# Reshaping an antibody interface against a SocA-like antitoxin domain

The target was an antitoxin SocA-like Panacea domain-containing protein from Eubacteriales, possibly just one domain of it. The binder was an antibody Fv, numbered sequentially along each chain rather than by an antibody scheme.

Target: MDIWTVADWFLKREAMDHSKLEGMVYLSYAWFYALHHQALFETPGFEALPTYIAEPRLFEKYKASGHKKLMFQGDVNVGKEMDAFLESVYRIYAPADGEALSSYLRQSAPYQKARARQGDFRIALKDMQAYYERQVQSDD

Starting design: VH: EVQLQQSGAELVKAGASVKLSCPASGLTFTYFLMHWVKQRPEQGLEWIGRILTYRGSRKFDPKFQGKATITADTSSNTAYLQLSSLTSEDTAVYYCARSGVTDLEYWGQGTTLTVSS VL: DIQMTQSSSSFSVSLGDRVTITCKATEDLEGFIAWYQQKPGSAPRLLISGMLILATGVPSRFSGSGSGKDYTLSITSLQTEDVATYYCQQNADAPLTFGGGTKLEIK

Here is the predicted structure of the unmutated complex.
């Protein structure tokens, strides 16, 4: 799936600011891998910015929007099972606004480890995967 | 919407086994974890274990390994808890619950299990 | 295994009170904690996930906070429908242990 389809899926359900959108996309990627050991989309480059997690492609597209709420009015068709997955992410995190969601994400180890690295604020995919997989580990 | 409709109360003799069911409606199993939680009278909640229905991957509290078996049937959207070698300590209400990406958002109504001597 | 301790098994409270229920873990949870409400004869209900995020339909008088090993559930302006038992649960590492519960009773 591509990152733009994931972003538009959320923007169709709710007008939201850039930081909330970035958080939703990040959490979708992290949880999809934790549950299925598959990449939700190709070549993620999540970065631990000072106040929120951003993906460079989304950041570049929406950085000029400031605090404006983003929205999407077109059709998004991801199939029944993917729709159910994205809905589960949305339902849990949607009550948080962009600041609350960003505050929650800043407390996570992948963010904190990325902030601690000198000169490179990229979230290590191994750190993200290890953090979210803990909750879905199995005995088999 | 989403409902977890658990099977009815069970009265079973000590030493026997029982299989409790948790059919789900209004959801798909593919990307979700089904959990089982025990609550004895006047005691708190105890997490038994979970199954990732897509792969059948399971995790148990060590206290329930050998006691509990968790399975799922994706064709019928039903999760199961089997308890073996029943004792009076197994007398409790058993809840099924679903999580997707975080905590237990949907809960069944509970099934009361009574183990008689 | 991570153990969860709720400091009080019960509180006597008055309508309109601010109530704070605490939960202490034996290990750092990194914010992986949830709070549940259970009324007699009913299944538990999720109130707060991820320490901070109110579940859908939960009134804004409920809030969560904490860090590390120490977490709280707060209820501002207590209502009659808030009379229940409250459980914390960690989901940082299996087994996903619950606290012992804290029952609220109206004076």
């Amino acid at each position: 799936m591509d990152i733009w389809t994931v972003a538009d899926w959320f923007l169709k359900r709710e007008a939201m600011d850039h930081s909330k959108l970035e958080g939703m996309v990040y959490l979708s990627y992290a949880w999809f891998y934790a549950l299925h050991h598959q990449a939700l989309f190709e070549t993620p480059g999540f970065e631990a910015l000072p106040t929120y997690i951003a993906e460079p492609r989304l950041f570049e597209k929406y950085k000029a929007s400031g605090h404006k709420k983003l929205m999407f009015q077109g059709d998004v068709n991801v199939g029944k099972e993917m729709d159910a997955f994205l809905e589960s992410v949305y339902r849990i995190y949607a009550p948080a606004d962009g600041e609350a969601l960003s505050s929650y994400l800043r407390q996570s180890a992948p963010y904190q480890k990325a902030r601690a690295r000198q000169g490179d604020f990229r979230i290590a995919l191994k750190d993200m995967q290890a953090y979210y997989e803990r909750q879905v580990q199995s005995d088999d | 919407e989403v409902q977890l409709q658990q099977s009815g109360a069970e009265l079973v003799k000590a030493g026997a086994s029982v299989k409790l069911s948790c059919p789900a409606s209004g959801l798909t199993f593919t990307y979700f974890l089904m959990h089982w939680v025990k609550q004895r009278p006047e005691q708190g909640l105890e997490w038994i274990g979970r199954i990732l229905t897509y792969r059948g991957s399971r995790k148990f509290d060590p206290k329930f390994q050998g006691k509990a078996t968790i399975t799922a049937d994706t064709s019928s959207n039903t999760a199961y808890l089997q308890l073996s070698s029943l004792t009076s300590e197994d007398t409790a209400v058993y809840y099924c619950a679903r999580s997707g990406v975080t905590d237990l958002e949907y809960w069944g109504q509970g099934t009361t299990l009574t183990v008689s001597s | 295994d991570i153990q969860m301790t709720q400091s009080s098994s019960s509180f006597s409270v008055s309508l309109g009170d601010r109530v704070t229920i605490t939960c202490k873990a034996t290990e750092d949870l990194e914010g992986f904690i949830a709070w549940y409400q259970q009324k007699p004869g009913s299944a538990p209900r999720l109130l707060i996930s991820g320490m901070l995020i109110l579940a859908t339909g939960v009134p804004s008088r409920f809030s969560g906070s904490g860090s590390g090993k120490d977490y709280t559930l707060s209820i501002t302006s207590l209502q009659t429908e808030d009379v229940a038992t409250y459980y914390c649960q960690q989901n940082a590492d299996a087994p996903l242990t619950f606290g012992g519960g804290t029952k609220l009773e109206i004076k």

In the starting design, VH CDR-H1 lay against target F32, H36, E81 and F85. CDR-H3 met the hydrophobic target residues W31, V89 and I92, with VH E105 forming a salt bridge to target R91. CDR-H2 and the nearby framework hydrogen-bonded to the target's C-terminal tail, while VL reached target Y93, Y104, Y131, R134 and Q135.

All structures and binding outcomes here were computed, and none was measured. Each mutant was compared with the parent sequence, meaning the best design up to that point.

## 1. VH G100A

VH G100A was predicted to boost binding. The CDR-H3 glycine had only grazed target L35, and alanine added light contact with target F85 and S88. VH T28, Y31 and Y54 gained contacts too, although VH V101 lost target V89. The methyl group may have filled a little space or steadied a flexible loop. This mutant became the parent sequence.

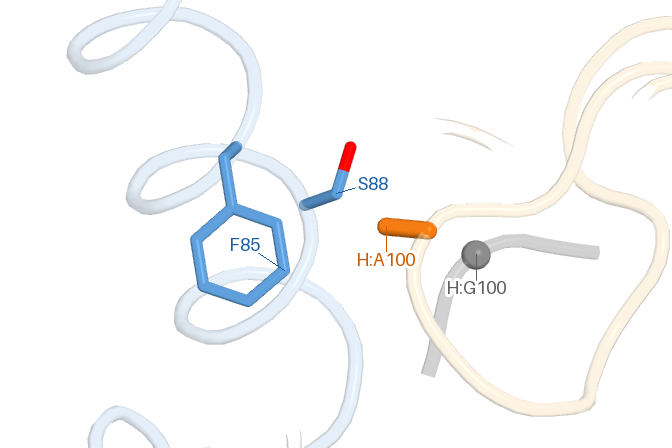
VH G100A beside target F85 and S88, with the old side chain in gray, the new one in orange and target residues in blue. Only one of the repeated predictions is pictured each time, with dashes for its possible hydrogen bonds; the text counts only contacts that most of the models share.

## 2. VH R50S + VH E105D + VL F32L

Predicted binding was far weaker with VH R50S + VH E105D + VL F32L. In the parent sequence, VH R50 hydrogen-bonded to the backbone of target V136, VH E105 engaged target S88 and R91, and VL F32 lay against target W31, Y131 and Q135.

The mutant could not be placed reliably on the target, so its contacts were unknown. Shorter side chains may have fallen short of their partners, but no single replacement could be blamed. All three were dropped.

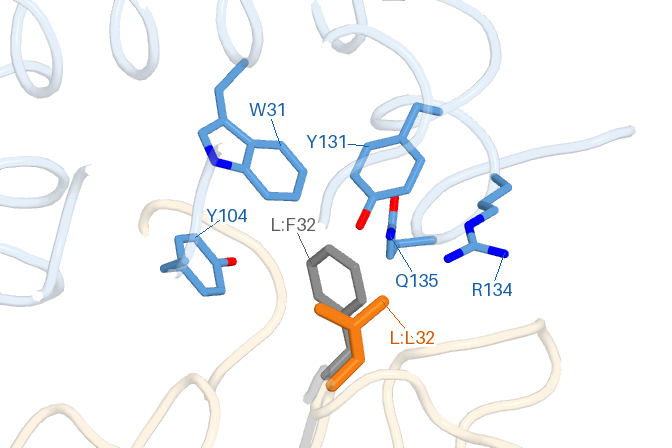
VL F32L laid onto the earlier design's pose, with target W31, Y104, Y131, R134 and Q135.

## 3. VL I53F

With VL I53F, computed binding went up. Isoleucine in CDR-L2 had touched target P95 and A96. Phenylalanine kept A96 and reached target Y93, L101 and Y104, a largely hydrophobic patch that plausibly suited its broad, nonpolar ring. Although VH Y106 no longer rested against target R91, the replacement was carried forward.

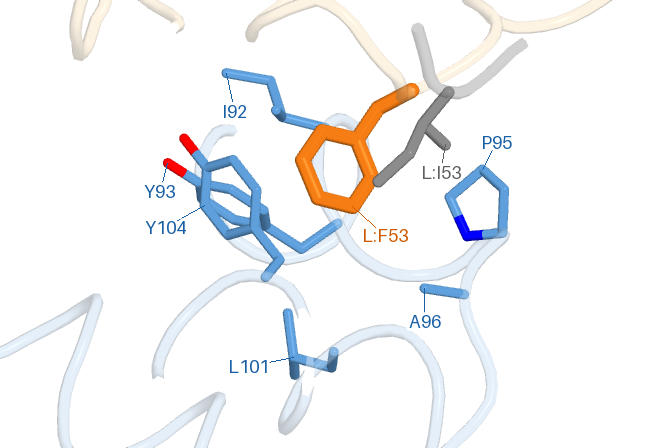
VL I53F among target I92, Y93, P95, A96, L101 and Y104.

## 4. VH V101F + VL G31H

The mutant VH V101F + VL G31H ranked better. Valine had contacted target W31 and I92, and phenylalanine extended that to target V89 and Y93. Histidine reached target Q107 and hydrogen-bonded to it, where glycine had made no lasting contact. Meanwhile, VH F32 lost target S88 and VH L33 lost target L35.

Either the added hydrophobic burial or the new polar contact could have helped. Both replacements entered the parent sequence.

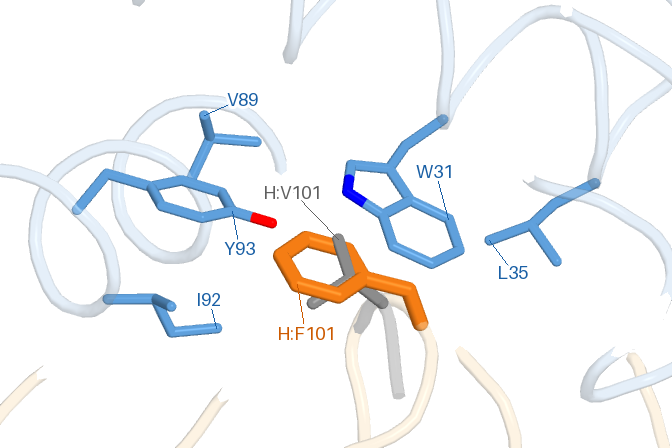
VH V101F with target W31, L35, V89, I92 and Y93.

## 5. VL D93F

VL D93F left computed binding about the same. Aspartate in CDR-L3 had only brushed target R134, whereas phenylalanine settled against it. VH L52 also picked up target V136, and VL F32 picked up target Y132. An aromatic ring can pair well with arginine, but the extra contact brought no clear gain, and aspartate stayed.

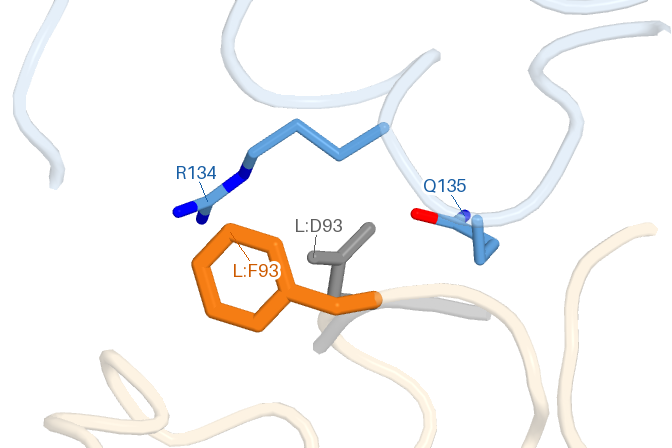
VL D93F near target R134 and Q135.

## 6. VH Y54W + VH K59S

Predicted binding held level with VH Y54W + VH K59S. Tyrosine had touched target H36 and hydrogen-bonded to target Q38. Tryptophan instead lay against target L35 and H36, hydrogen-bonding to the latter. Serine exchanged lysine's salt bridge with target D139 for a hydrogen bond.

Elsewhere, VH R58 gained bonds to target D140, while VH Y31 lost part of its grip. The gains and losses may have cancelled, and neither replacement was kept.

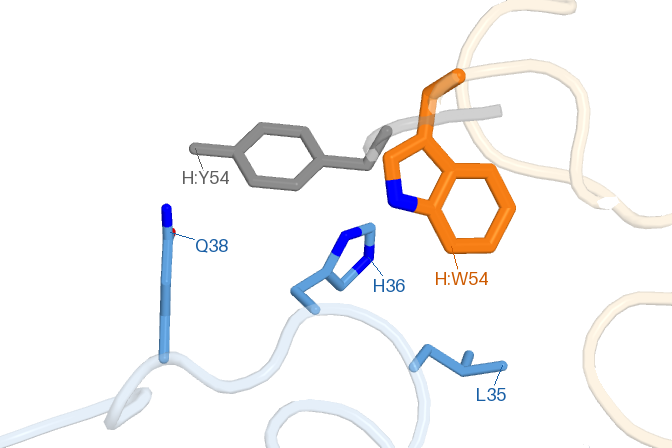
VH Y54W beside target L35, H36 and Q38.

## 7. VH D103V + VL A55L + VL P95T

Together, VH D103V + VL A55L + VL P95T made predicted binding stronger. Valine sat against target I92, which aspartate had scarcely reached. Leucine came within light contact of target R91 and P95, while VL position 95 stayed clear of the target before and after. VH R50 gained a hydrogen bond to target S138, and VL F32 lost target W31.

Removing a charge beside a hydrophobic side chain was a plausible source of the gain, though the valine was never tested alone. All three replacements were carried forward.

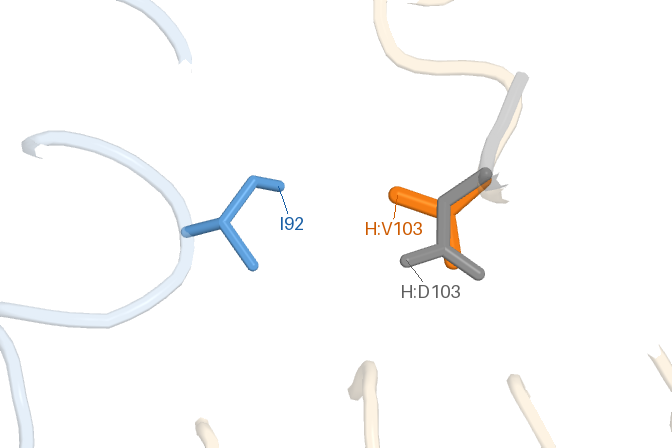
VH D103V next to target I92.

## 8. VH R55L

The mutant VH R55L ranked about level with the parent sequence. Arginine had hydrogen-bonded to the backbone of target L35 and leaned on target H36 and H37. Leucine retained only the H37 contact, which suggested that the hydrogen bond contributed little overall. Arginine was retained.

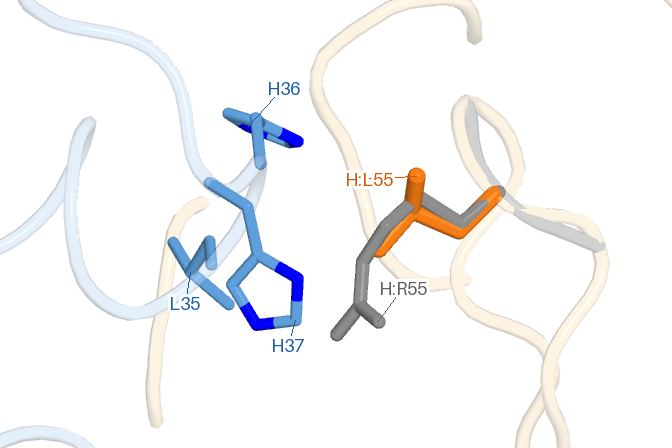
VH R55L with target L35, H36 and H37.

## 9. VL D93Y

Computed binding hardly moved with VL D93Y. Aspartate had skimmed target R134 and Q135, and tyrosine rested against R134, as phenylalanine had. With or without a hydroxyl, a ring here appeared to offer no advantage, so the parent sequence stood.

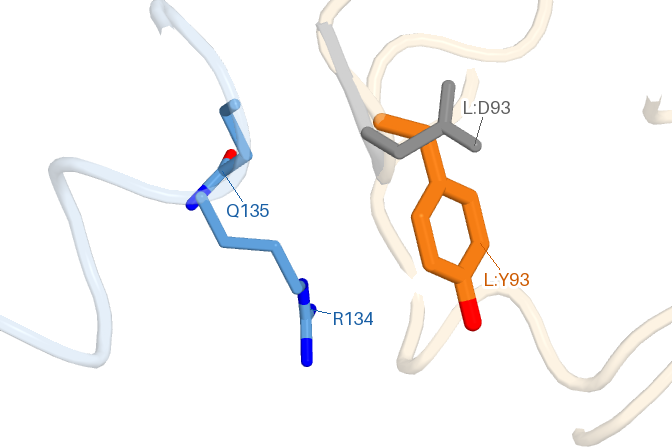
VL D93Y near target R134 and Q135.

## 10. VH T28S + VH Y54K + VH F101P

VH T28S + VH Y54K + VH F101P made little difference to predicted binding. Serine loosened threonine's contact with target K80 and E81. Lysine only grazed target Q38, giving up tyrosine's hydrogen bond and its contact with target H36. Proline kept target W31 and I92 but lost V89 and Y93.

VH F32 regained target S88, yet the contacts did not explain why so many losses were tolerated. The result cautioned against treating the ring of VH F101 as essential. The mutant was not adopted.

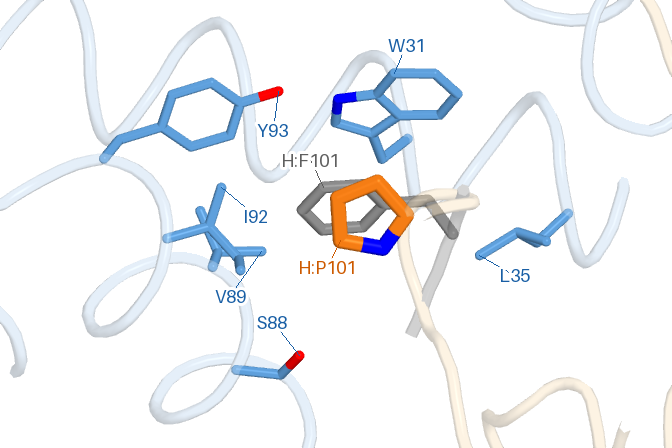
VH F101P with target W31, L35, S88, V89, I92 and Y93.

## 11. VL L54Y + VL A92Q

The pair VL L54Y + VL A92Q ranked much like the parent sequence. Tyrosine, like leucine, only skirted target P95. Glutamine preserved alanine's backbone hydrogen bond to target R134 and added bonds to target Q135, while the salt bridge to R134 passed from VL E30 to VL E27. New hydrogen bonds often just displace bonds to water, which may explain the flat result. Both replacements were set aside.

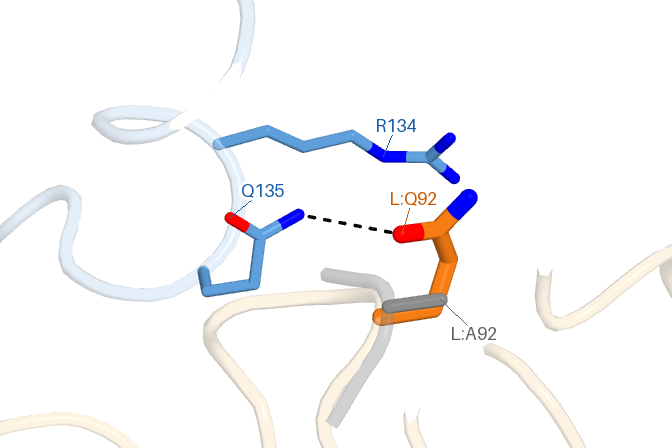
VL A92Q beside target R134 and Q135.

## 12. VL F32V

With VL F32V, predicted binding was essentially unchanged. Valine kept phenylalanine's contact with target Q135 but lost target Y131. Neighbours may have compensated, since VL E30 moved against Y131 and VL N91 hydrogen-bonded to the Q135 backbone.

Phenylalanine stayed. Still, a smaller residue was tolerated here, hinting that the large drop in mutant 2 involved its VH replacements, although the parent sequence had changed since then.

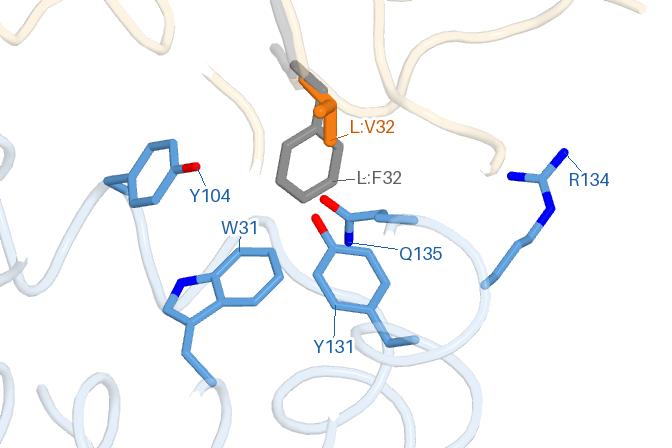
VL F32V with target W31, Y104, Y131, R134 and Q135.

## 13. VL F53L

VL F53L neither boosted nor diminished predicted binding appreciably. Leucine kept target Y93 and A96 and added target P95, but no longer reached L101 or Y104. VL S49 and M51 gained contacts with target I92 and Y93, respectively.

The earlier gain over isoleucine therefore probably did not depend on aromaticity. Both phenylalanine and leucine reached target Y93, which may have mattered more. The parent sequence kept phenylalanine.

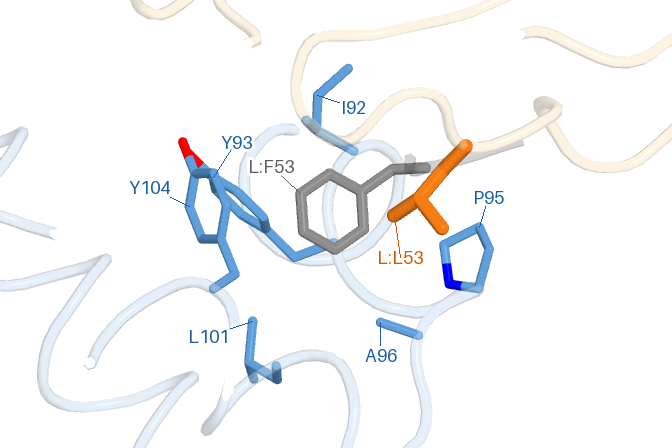
VL F53L among target I92, Y93, P95, A96, L101 and Y104.

## 14. VH R55H

Computed binding stayed about where it was with VH R55H. Histidine hydrogen-bonded to the backbone of target H36 rather than L35 and lost target H37, while VH R58 lost its salt bridge to target D140. Since leucine had also been tolerated, this position seemed not to need arginine's charge. The replacement was not kept.

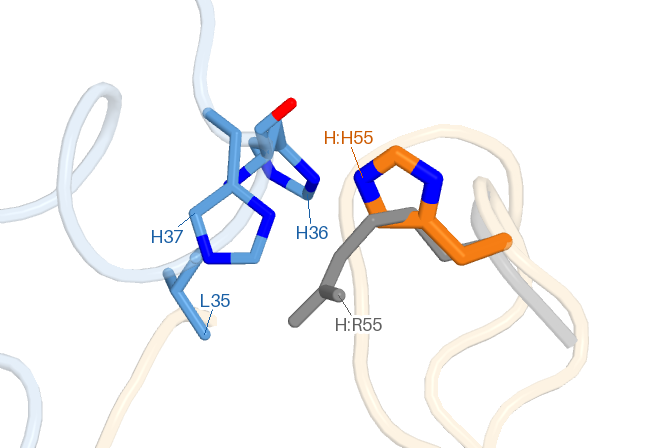
VH R55H with target L35, H36 and H37.

## 15. VL E30Y

The mutant VL E30Y ranked roughly the same. Glutamate's salt bridge to target R134 gave way to glancing contacts between tyrosine and target Y131 and R134. That bridge may have been worth little, as is common for ion pairs exposed to water. Glutamate remained.

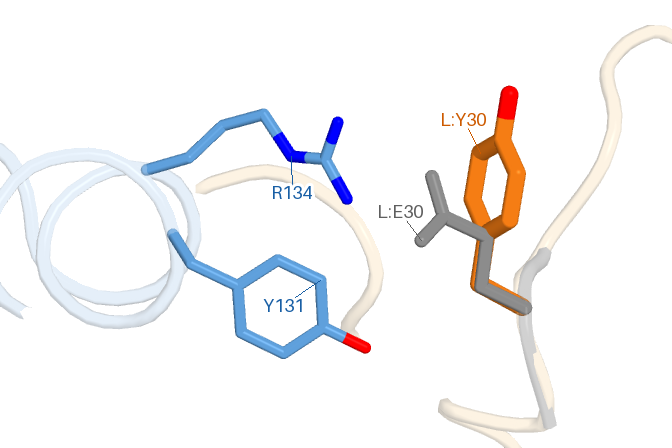
VL E30Y near target Y131 and R134.

## 16. VH Y54T + VL H31S + VL L55A

Predicted binding showed no clear shift with VH Y54T + VL H31S + VL L55A. Threonine hydrogen-bonded to target H36 in place of tyrosine's bond to Q38. Serine lost histidine's bond to target Q107 and only brushed Y104, and alanine gave up leucine's faint contacts.

Undoing VL L55 and removing VL H31 at no evident cost suggested that neither was essential, though the threonine could have masked a loss. The parent sequence was unchanged.

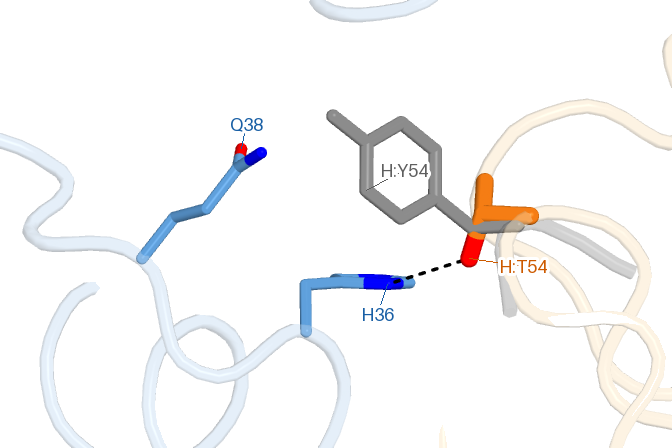
VH Y54T beside target H36 and Q38.

## The final design and what the target favored

The best design was mutant 7, which ranked far better than the start and had a confidently predicted interface. It carried VH G100A + VH V101F + VH D103V + VL G31H + VL I53F + VL A55L + VL P95T.

Final design: VH: EVQLQQSGAELVKAGASVKLSCPASGLTFTYFLMHWVKQRPEQGLEWIGRILTYRGSRKFDPKFQGKATITADTSSNTAYLQLSSLTSEDTAVYYCARSAFTVLEYWGQGTTLTVSS VL: DIQMTQSSSSFSVSLGDRVTITCKATEDLEHFIAWYQQKPGSAPRLLISGMLFLLTGVPSRFSGSGSGKDYTLSITSLQTEDVATYYCQQNADATLTFGGGTKLEIK

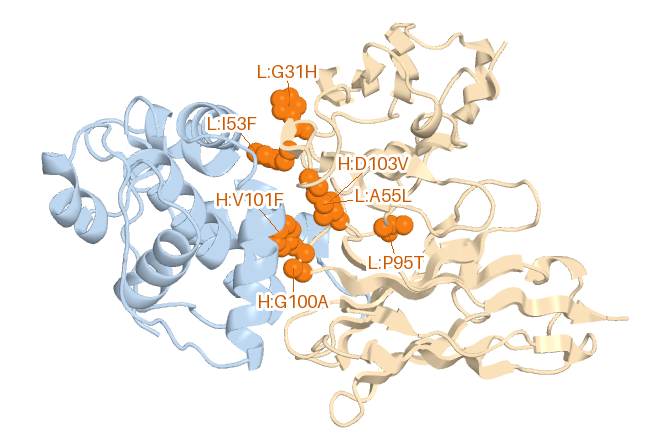
The whole final complex, with the target in pale blue, the binder in pale orange and side chains that differ from the start as orange spheres.

The predictions favored nonpolar coverage of the target surface around W31, V89, I92 and Y93. The clearest evidence was for alanine over glycine at VH 100 and phenylalanine over isoleucine at VL 53, where leucine served about as well. Nonpolar residues at VH 101 and 103 fitted the same pattern, but improved the ranking only alongside other replacements.

Around that patch, VH Y31 covered target F32, H36 and F85, VH R50 and its CDR-H2 neighbours held the target's tail, and VH E105 paired with target R91. The predictions argued against shortening VH R50, VH E105 and VL F32 together, making the long, charged VH pair prudent to keep. VH 54 and 55 and VL 30, 32 and 93 accepted varied side chains, and extra rings or hydrogen bonds along the target's H36 and R134 edges brought no predicted gain.